Fitting a nanobody to a helical face of Rad50

How do you grip a surface that is both oily and charged? Our target is the DNA repair protein Rad50 from Aliarcobacter, possibly just one domain of it. Its helices present phenylalanines, methionines and isoleucines among acidic side chains and a few lysines, so a binder must cover the greasy parts without stranding the charges.

The target sequence is: MITIQMKLKDIIEKIMIPKSKAFLNELDEMIKNHSSSEDDLEAKKDMEYFLEELQTILKAIDNNQINDKEAEEIYEKINFMLEMHENIHLDN

Our binder is a nanobody, which starts as: QVQLQESGGGLVQAGGSLRLSCAVSGIDISSVMNYWYRQAPGKQRELVAIIIIQNLKDYADSAKGRFTISRDNTKNTVYLQMDNLKPEDTAVYYCNAQNLLGEYWGQGTQVTVSS

In silico complex, binder last:
């Protein structure tokens, strides 16, 4: 039986963490090459907090500390973020 | 203890401008997504603007081109700059902060736009 906790763990591990790490690597390259803006430095801090939060949630799932309602709310927030990311694009 | 305090509301003539502030204490605004909502009498609360990270912002259609969400990390404060205000913008405006694990609301600030 697939639980909401299992769906949440899967989207975090297979989508959110890889995407977040890839974005951080892009920001780190811009900083390293002196091509970053102040907004990019702030975005890096935002993403570091987000990655820490994702790891905290994974630990909480593994420790049975997240009930169905809480997992559904987190899952909905993640899907909203993915929809925002897909809808925001460089307008060519 | 996380607290959100809105300020900057008031009465303004149509076509005017206001800047709303949301002072956040008890949590770093880099760790949350920030929202502005509004609710007019007899209407449902609606999203006006969101900042997920510094580089990722969005607006309701009614606000695009007139409102700008921003933040100042040194003051731990979120702003909503509202330009070219219309009577239809009259509402209580609420600051909201969320991360994946929590959600926090301010008490709201009244914006009244007279014709």
């Amino acid at each position: 039986m697939i639980t909401i906790q299992m769906k949440l763990k899967d989207i975090i591990e297979k989508i959110m963490i890889p995407k977040s790490k890839a974005f951080l690597n892009e920001l780190d390259e811009m900083i390293k090459n002196h091509s970053s803006s102040e907004d990019d430095l702030e975005a890096k801090k935002d993403m570091e907090y987000f990655l820490e939060e994702l790891q905290t949630i994974l630990k909480a799932i593994d420790n049975n500390q997240i009930n169905d309602k809480e997992a559904e709310e987190i899952y909905e927030k993640i899907n909203f973020m993915l929809e925002m990311h897909e809808n925001i694009h460089l307008d060519n | 203890q996380v607290q959100l305090q809105e300020s900057g509301g008031g009465l303004v003539q149509a076509g005017g401008s206001l800047r709303l502030s949301c002072a956040v204490s008890g949590i770093d605004i880099s760790s949350v997504m920030n929202y502005w909502y509004r609710q007019a009498p007899g209407k449902q609360r609606e999203l006006v603007a969101i900042i997920i990270i510094q580089n990722l912002k969005d607006y309701a259609d009614s606000a695009k081109g007139r409102f700008t969400i921003s933040r100042d990390n040194t003051k731990n404060t979120v702003y909503l700059q509202m330009d070219n205000l219309k009577p239809e913008d009259t509402a209580v405006y609420y600051c909201n902060a969320q991360n994946l694990l929590g959600e926090y609301w301010g008490q709201g600030t009244q914006v009244t736009v007279s014709s």

Numbering is sequential along each chain, with no antibody scheme. All structures and binding effects here are computed, so however plausible, they remain unmeasured predictions. Each round tests a mutation against the baseline, the best design so far.

We begin in the binder's CDR3 loop. Following Asn99Thr, the target is predicted to be bound less well than by the starting design. The asparagine rests against the target's Glu53 and makes a backbone hydrogen bond to its Lys77. With threonine, no reliable pose emerges, so we cannot say which contacts change. Asparagine stays.

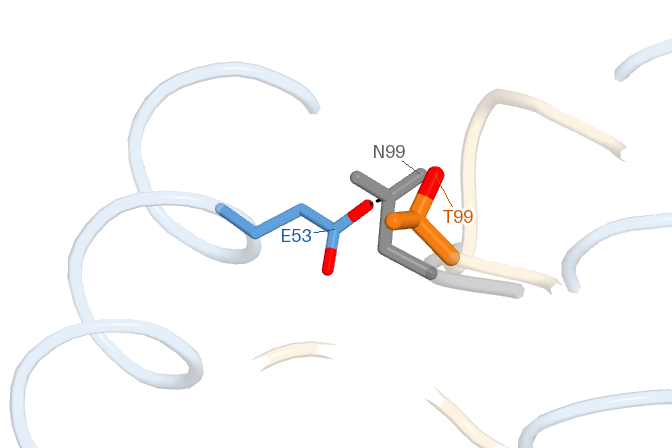
Asn99Thr near the target's Glu53, with the old side chain gray, the new one orange and target residues blue. Each close-up shows one of several predicted models, with close polar atoms joined by dashes; the text follows the consensus of the predictions, so the two can differ.

When introduced into CDR1, Ser30His improves predicted binding. Serine lies against the target's Lys45 and Tyr49 and hydrogen-bonds to Asp46. Histidine touches all three, but its hydrogen bond goes to Glu42, which the binder's Asn73 now engages too. The longer polar side chain seems well suited to this acidic patch, although the binder's Asp28 loses its salt bridge to Lys45 and its Gln54 loses a hydrogen bond to Asp39. His30 joins the baseline.

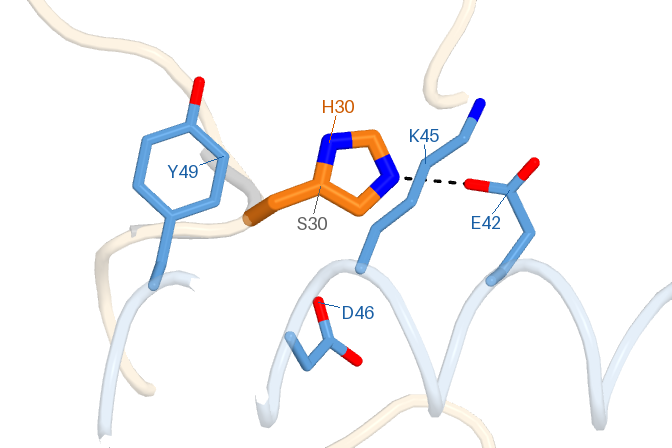
Ser30His with the target's Glu42, Lys45, Asp46 and Tyr49.

Under Asp28Ile, also in CDR1, computed affinity holds steady. Aspartate both touches and hydrogen-bonds to the target's Tyr49, whereas isoleucine can only touch it. That bond looks dispensable, though a new one from the binder's His30 to the target's Asp46 may compensate. We keep aspartate.

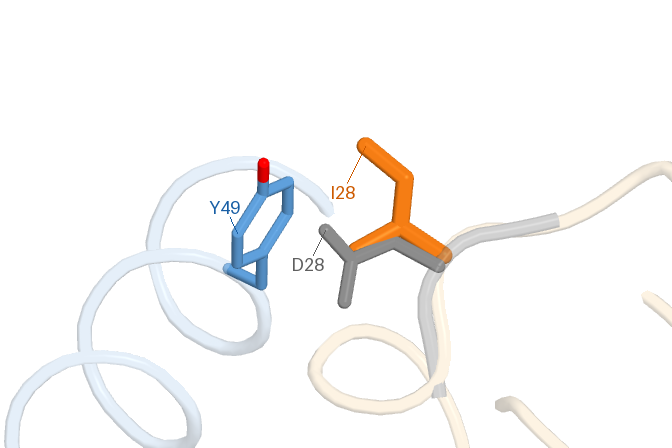
Asp28Ile beside the target's Tyr49.

Following Leu100Phe in CDR3, we expect weaker binding than the baseline gives. Leucine nestles among the target's Phe50, Ile57, Ile74 and Ile78, with backbone hydrogen bonds to Glu53 and Lys77. Phenylalanine additionally reaches Leu54 and Met81, but gives up the bond to Lys77, and the binder's Leu101 loses its packing against Glu53. Perhaps the ring fits only by disturbing the loop. Touching more residues need not help, and leucine stays.

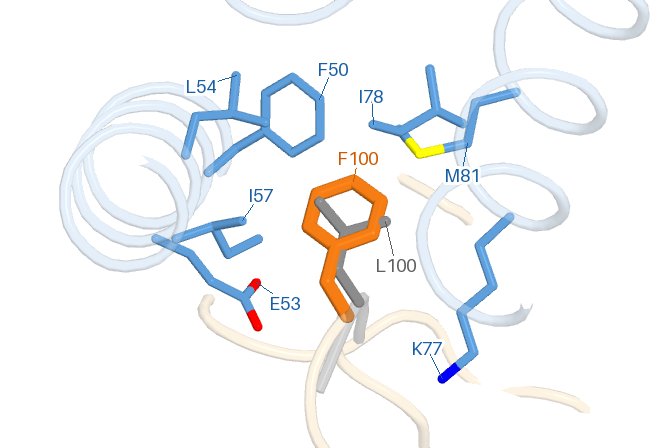
Leu100Phe amid the target's Phe50, Glu53, Leu54, Ile57, Lys77, Ile78 and Met81.

When introduced into CDR2, Asp58Lys strengthens modelled binding. Aspartate only grazes the target's Met84 and Ile88. Lysine lies against Met84 and forms a salt bridge with Asp91, while the binder's Gln54 recovers its hydrogen bond to Asp39. A hydrocarbon stem with a positive tip plausibly suits a place where grease borders acid. The baseline now carries Ser30His+Asp58Lys.

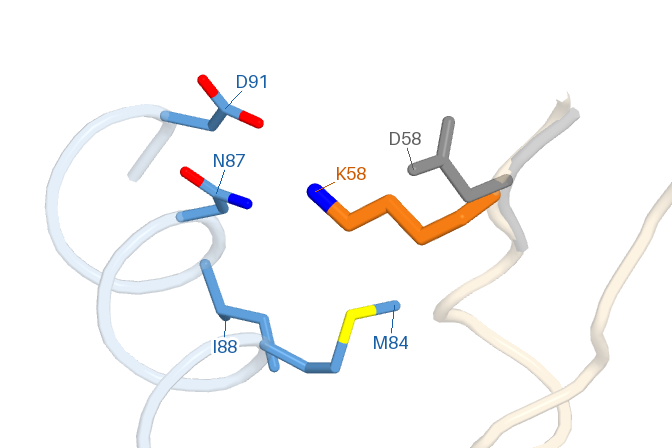
Asp58Lys with the target's Met84, Asn87, Ile88 and Asp91.

Under Asn99Thr, tested on this updated baseline, predicted affinity goes down. Threonine keeps the backbone bond to the target's Lys77 but loses contact with Glu53, and the pose shifts. The binder's Val32 and Met33 find new contacts, while its Asp28 leaves the target's Tyr49 and its His30 loses the bond to Glu42. Branching close to the backbone may be awkward here, and we retain asparagine.

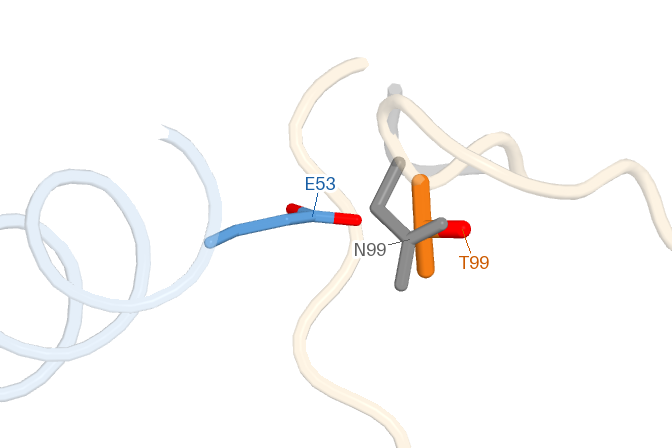
Asn99Thr on the updated baseline, beside the target's Glu53.

Following Gly102Lys in CDR3, the target should be bound about as well as by the baseline, the model predicts. Lysine, like glycine, merely brushes the target's Lys77, so the added charge finds no partner. Elsewhere, the binder's Lys58 loses its salt bridge without an evident penalty. Glycine stays.

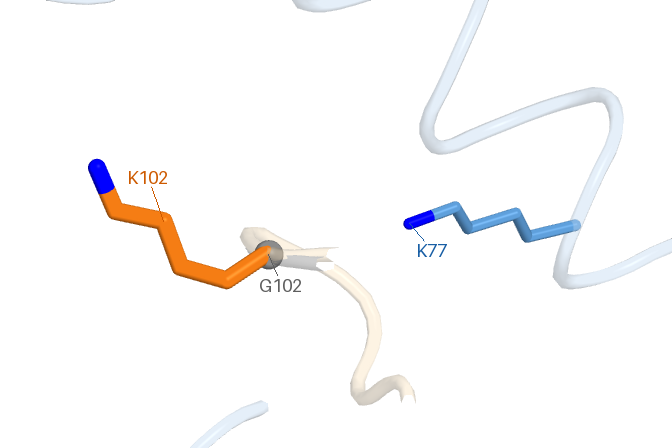
Gly102Lys near the target's Lys77.

When placed at the same position, Gly102Ser has no appreciable effect on predicted binding. Serine also hardly reaches the target's Lys77, suggesting that this position lies at the margin. We keep glycine. Notice that the binder's Lys58 again loses its bridge to the target's Asp91, so that bridge alone may not explain the lysine's benefit.

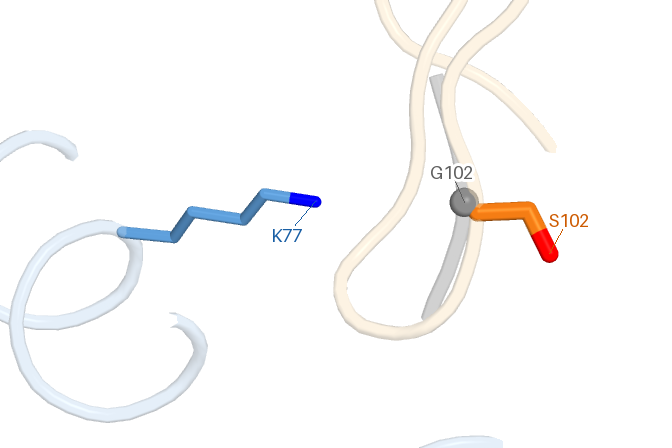
Gly102Ser near the target's Lys77.

Under Asn55Gln in CDR2, computed affinity stays level. Glutamine preserves asparagine's hydrogen bond to the target's Asp40 and adds packing against that residue, Phe23 and Ala43. However, the binder's Leu56 slips off the target's Ile88, and Lys58 trades its salt bridge for a contact with the target's Leu90. Gains and losses may cancel, and the baseline stands.

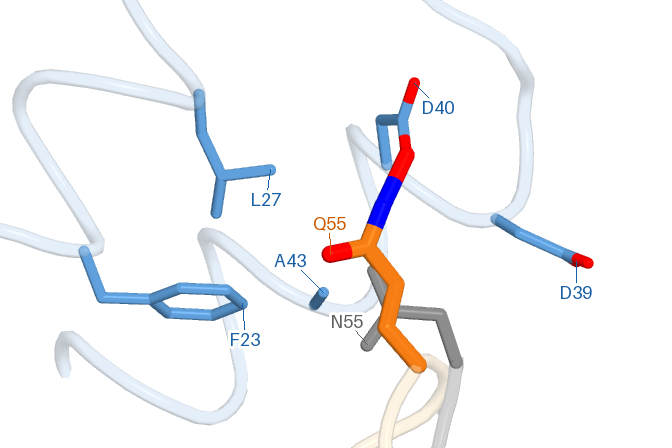
Asn55Gln among the target's Phe23, Leu27, Asp39, Asp40 and Ala43.

Following Asn55Ser, predicted binding is much the same as the baseline's. The shorter serine drops the hydrogen bond to the target's Asp40 and only skims Asp39 and Ala43, while the binder's Gln54 loses its bond to Asp39. Asparagine stays, but with longer and shorter replacements both tolerated, this position probably contributes little.

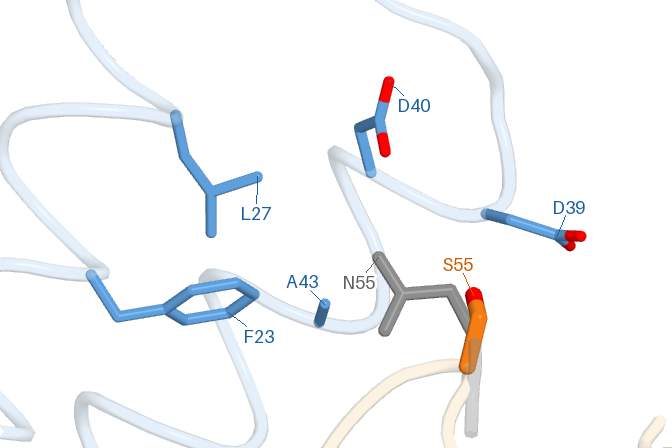
Asn55Ser among the target's Phe23, Leu27, Asp39, Asp40 and Ala43.

When introduced into CDR1, Ser31Lys leaves modelled binding essentially unchanged. Either side chain leans on the target's Tyr49, and lysine gains no salt bridge. The binder's Asp28 lets go of that tyrosine, another sign that its hold is optional. We keep serine.

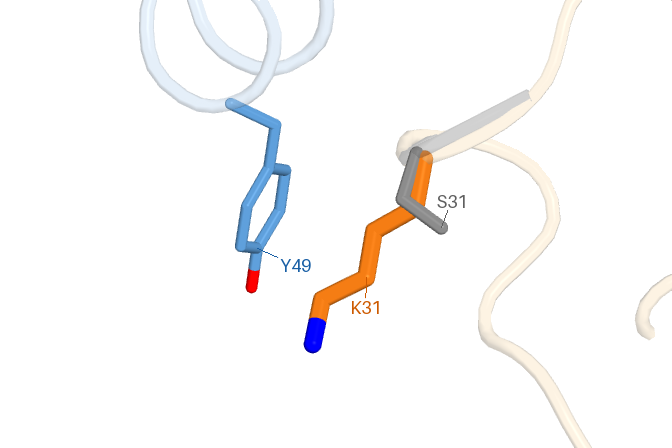
Ser31Lys against the target's Tyr49.

Under Asn99Lys in CDR3, expected affinity holds steady. Like asparagine, lysine packs against the target's Glu53 and keeps the backbone bond to Lys77, but it forms no salt bridge with the glutamate. Farther away, the binder's Asp28 pairs with the target's Lys45, while its Gln54 leaves Asp39. Preserving the Glu53 contact may be why lysine is tolerated where threonine is not. The baseline is unchanged.

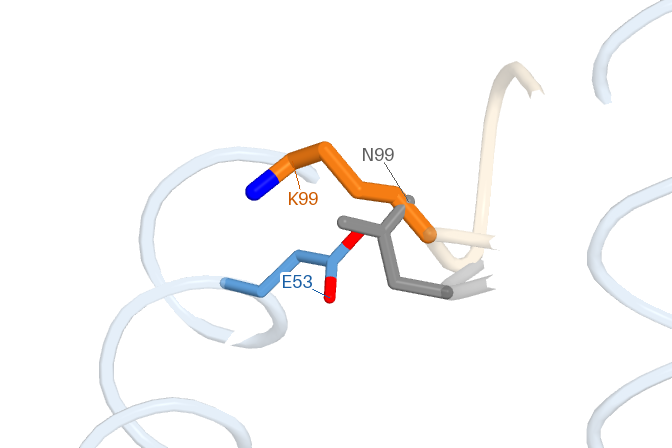
Asn99Lys beside the target's Glu53.

Following Leu101Phe in CDR3, the target is predicted to be bound more weakly. Leucine lies against the target's Glu53 and Ile57 and makes a backbone hydrogen bond to Glu53. Phenylalanine keeps the packing and adds Thr56, but that bond disappears. The binder's neighbouring Leu100 also loses its bond to the target's Lys77 and its contact with Ile78. The rigid ring seems to unseat the loop, so leucine stays.

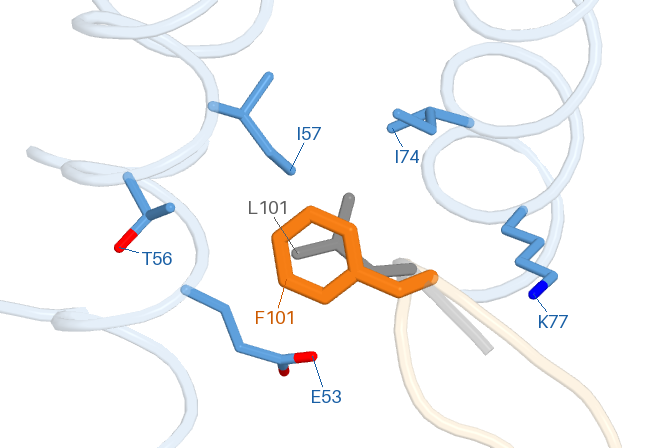
Leu101Phe with the target's Glu53, Thr56, Ile57, Ile74 and Lys77.

When introduced at the end of CDR1, Tyr35Trp makes no real difference to computed binding. Tyrosine scarcely meets the target's Phe80, whereas the larger tryptophan rests against it, and the binder's Lys58 loses its salt bridge. The extra aromatic contact brings no net gain, and we keep tyrosine.

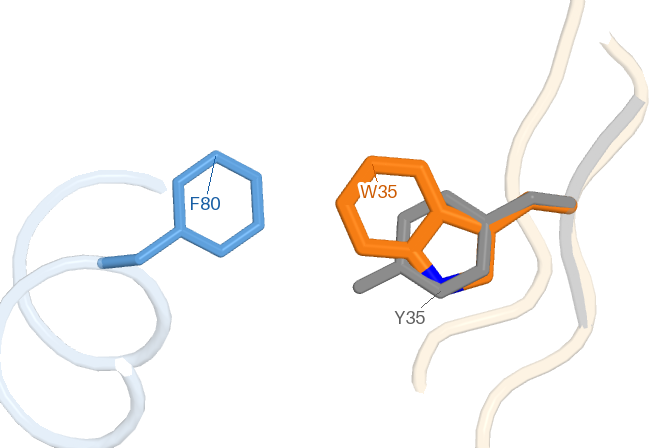
Tyr35Trp beside the target's Phe80.

Under Leu101Met in CDR3, predicted affinity is about unchanged. Methionine reproduces leucine's packing against the target's Glu53 and Ile57, along with the backbone bond to Glu53. A flexible hydrophobic chain can apparently settle where a ring disrupts things. With nothing gained, leucine remains.

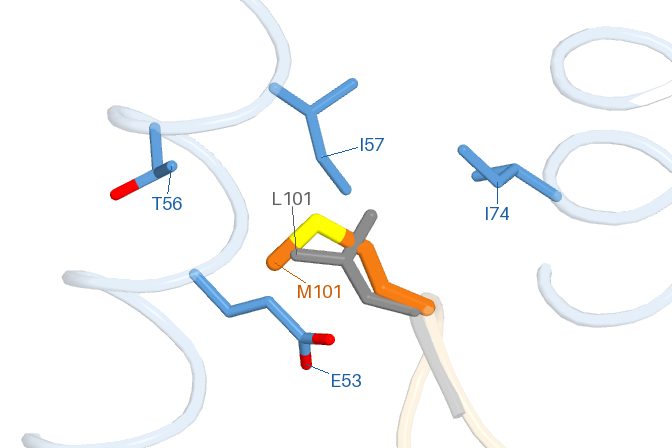
Leu101Met with the target's Glu53, Thr56, Ile57 and Ile74.

Following Asn99Glu in CDR3, we predict far weaker binding than the baseline's. Glutamate keeps the backbone bond to the target's Lys77 but loses asparagine's contact with Glu53, plausibly because the two negative charges repel. The binder's Leu101 loses its bond to Glu53 and picks up the target's Glu70 and Ile74, while Leu100 comes away from Ile78. Asparagine stays.

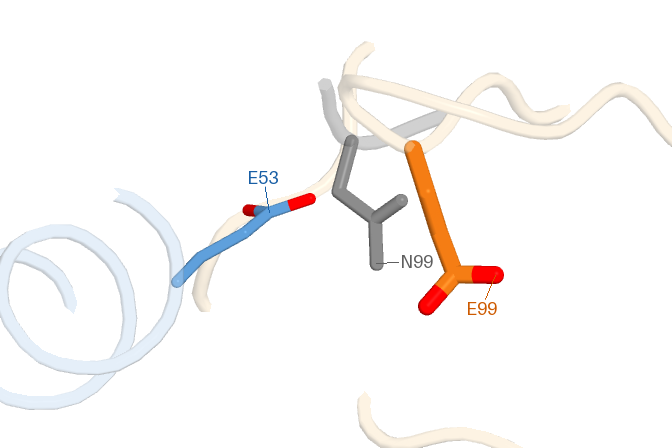
Asn99Glu beside the target's Glu53.

The best design overall is therefore Ser30His+Asp58Lys. It is predicted to bind far better than the starting nanobody, with moderate confidence in the modelled interface.

Its sequence is: QVQLQESGGGLVQAGGSLRLSCAVSGIDIHSVMNYWYRQAPGKQRELVAIIIIQNLKKYADSAKGRFTISRDNTKNTVYLQMDNLKPEDTAVYYCNAQNLLGEYWGQGTQVTVSS

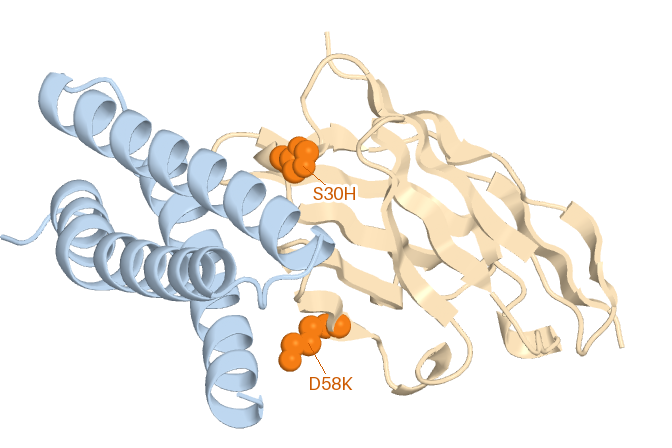
The final complex, with the target pale blue, the binder pale orange and the mutated side chains, His30 and Lys58, as orange spheres.

So what does this target want? The predictions favor leucine at binder position 100, in the hydrophobic patch around the target's Phe50, Ile57, Ile74 and Ile78, and leucine or methionine at 101, with the loop's backbone bonds to Glu53 and Lys77 intact. At 99, they favor asparagine or lysine, which stay against the target's Glu53. They reward histidine at 30, reaching the target's Glu42, and lysine at 58, lying against Met84 near Asp91.

Binder positions 28, 31, 35, 55 and 102 tolerate the changes tried without predicted gain. The binder's Met33, Ile52 and Ile53 cover the target's methionines, and its Arg71 pairs with Asp46, but their importance is untested. What the predictions disfavor is phenylalanine at 100 or 101, threonine at 99 and, most strongly, glutamate at 99, next to the target's own Glu53.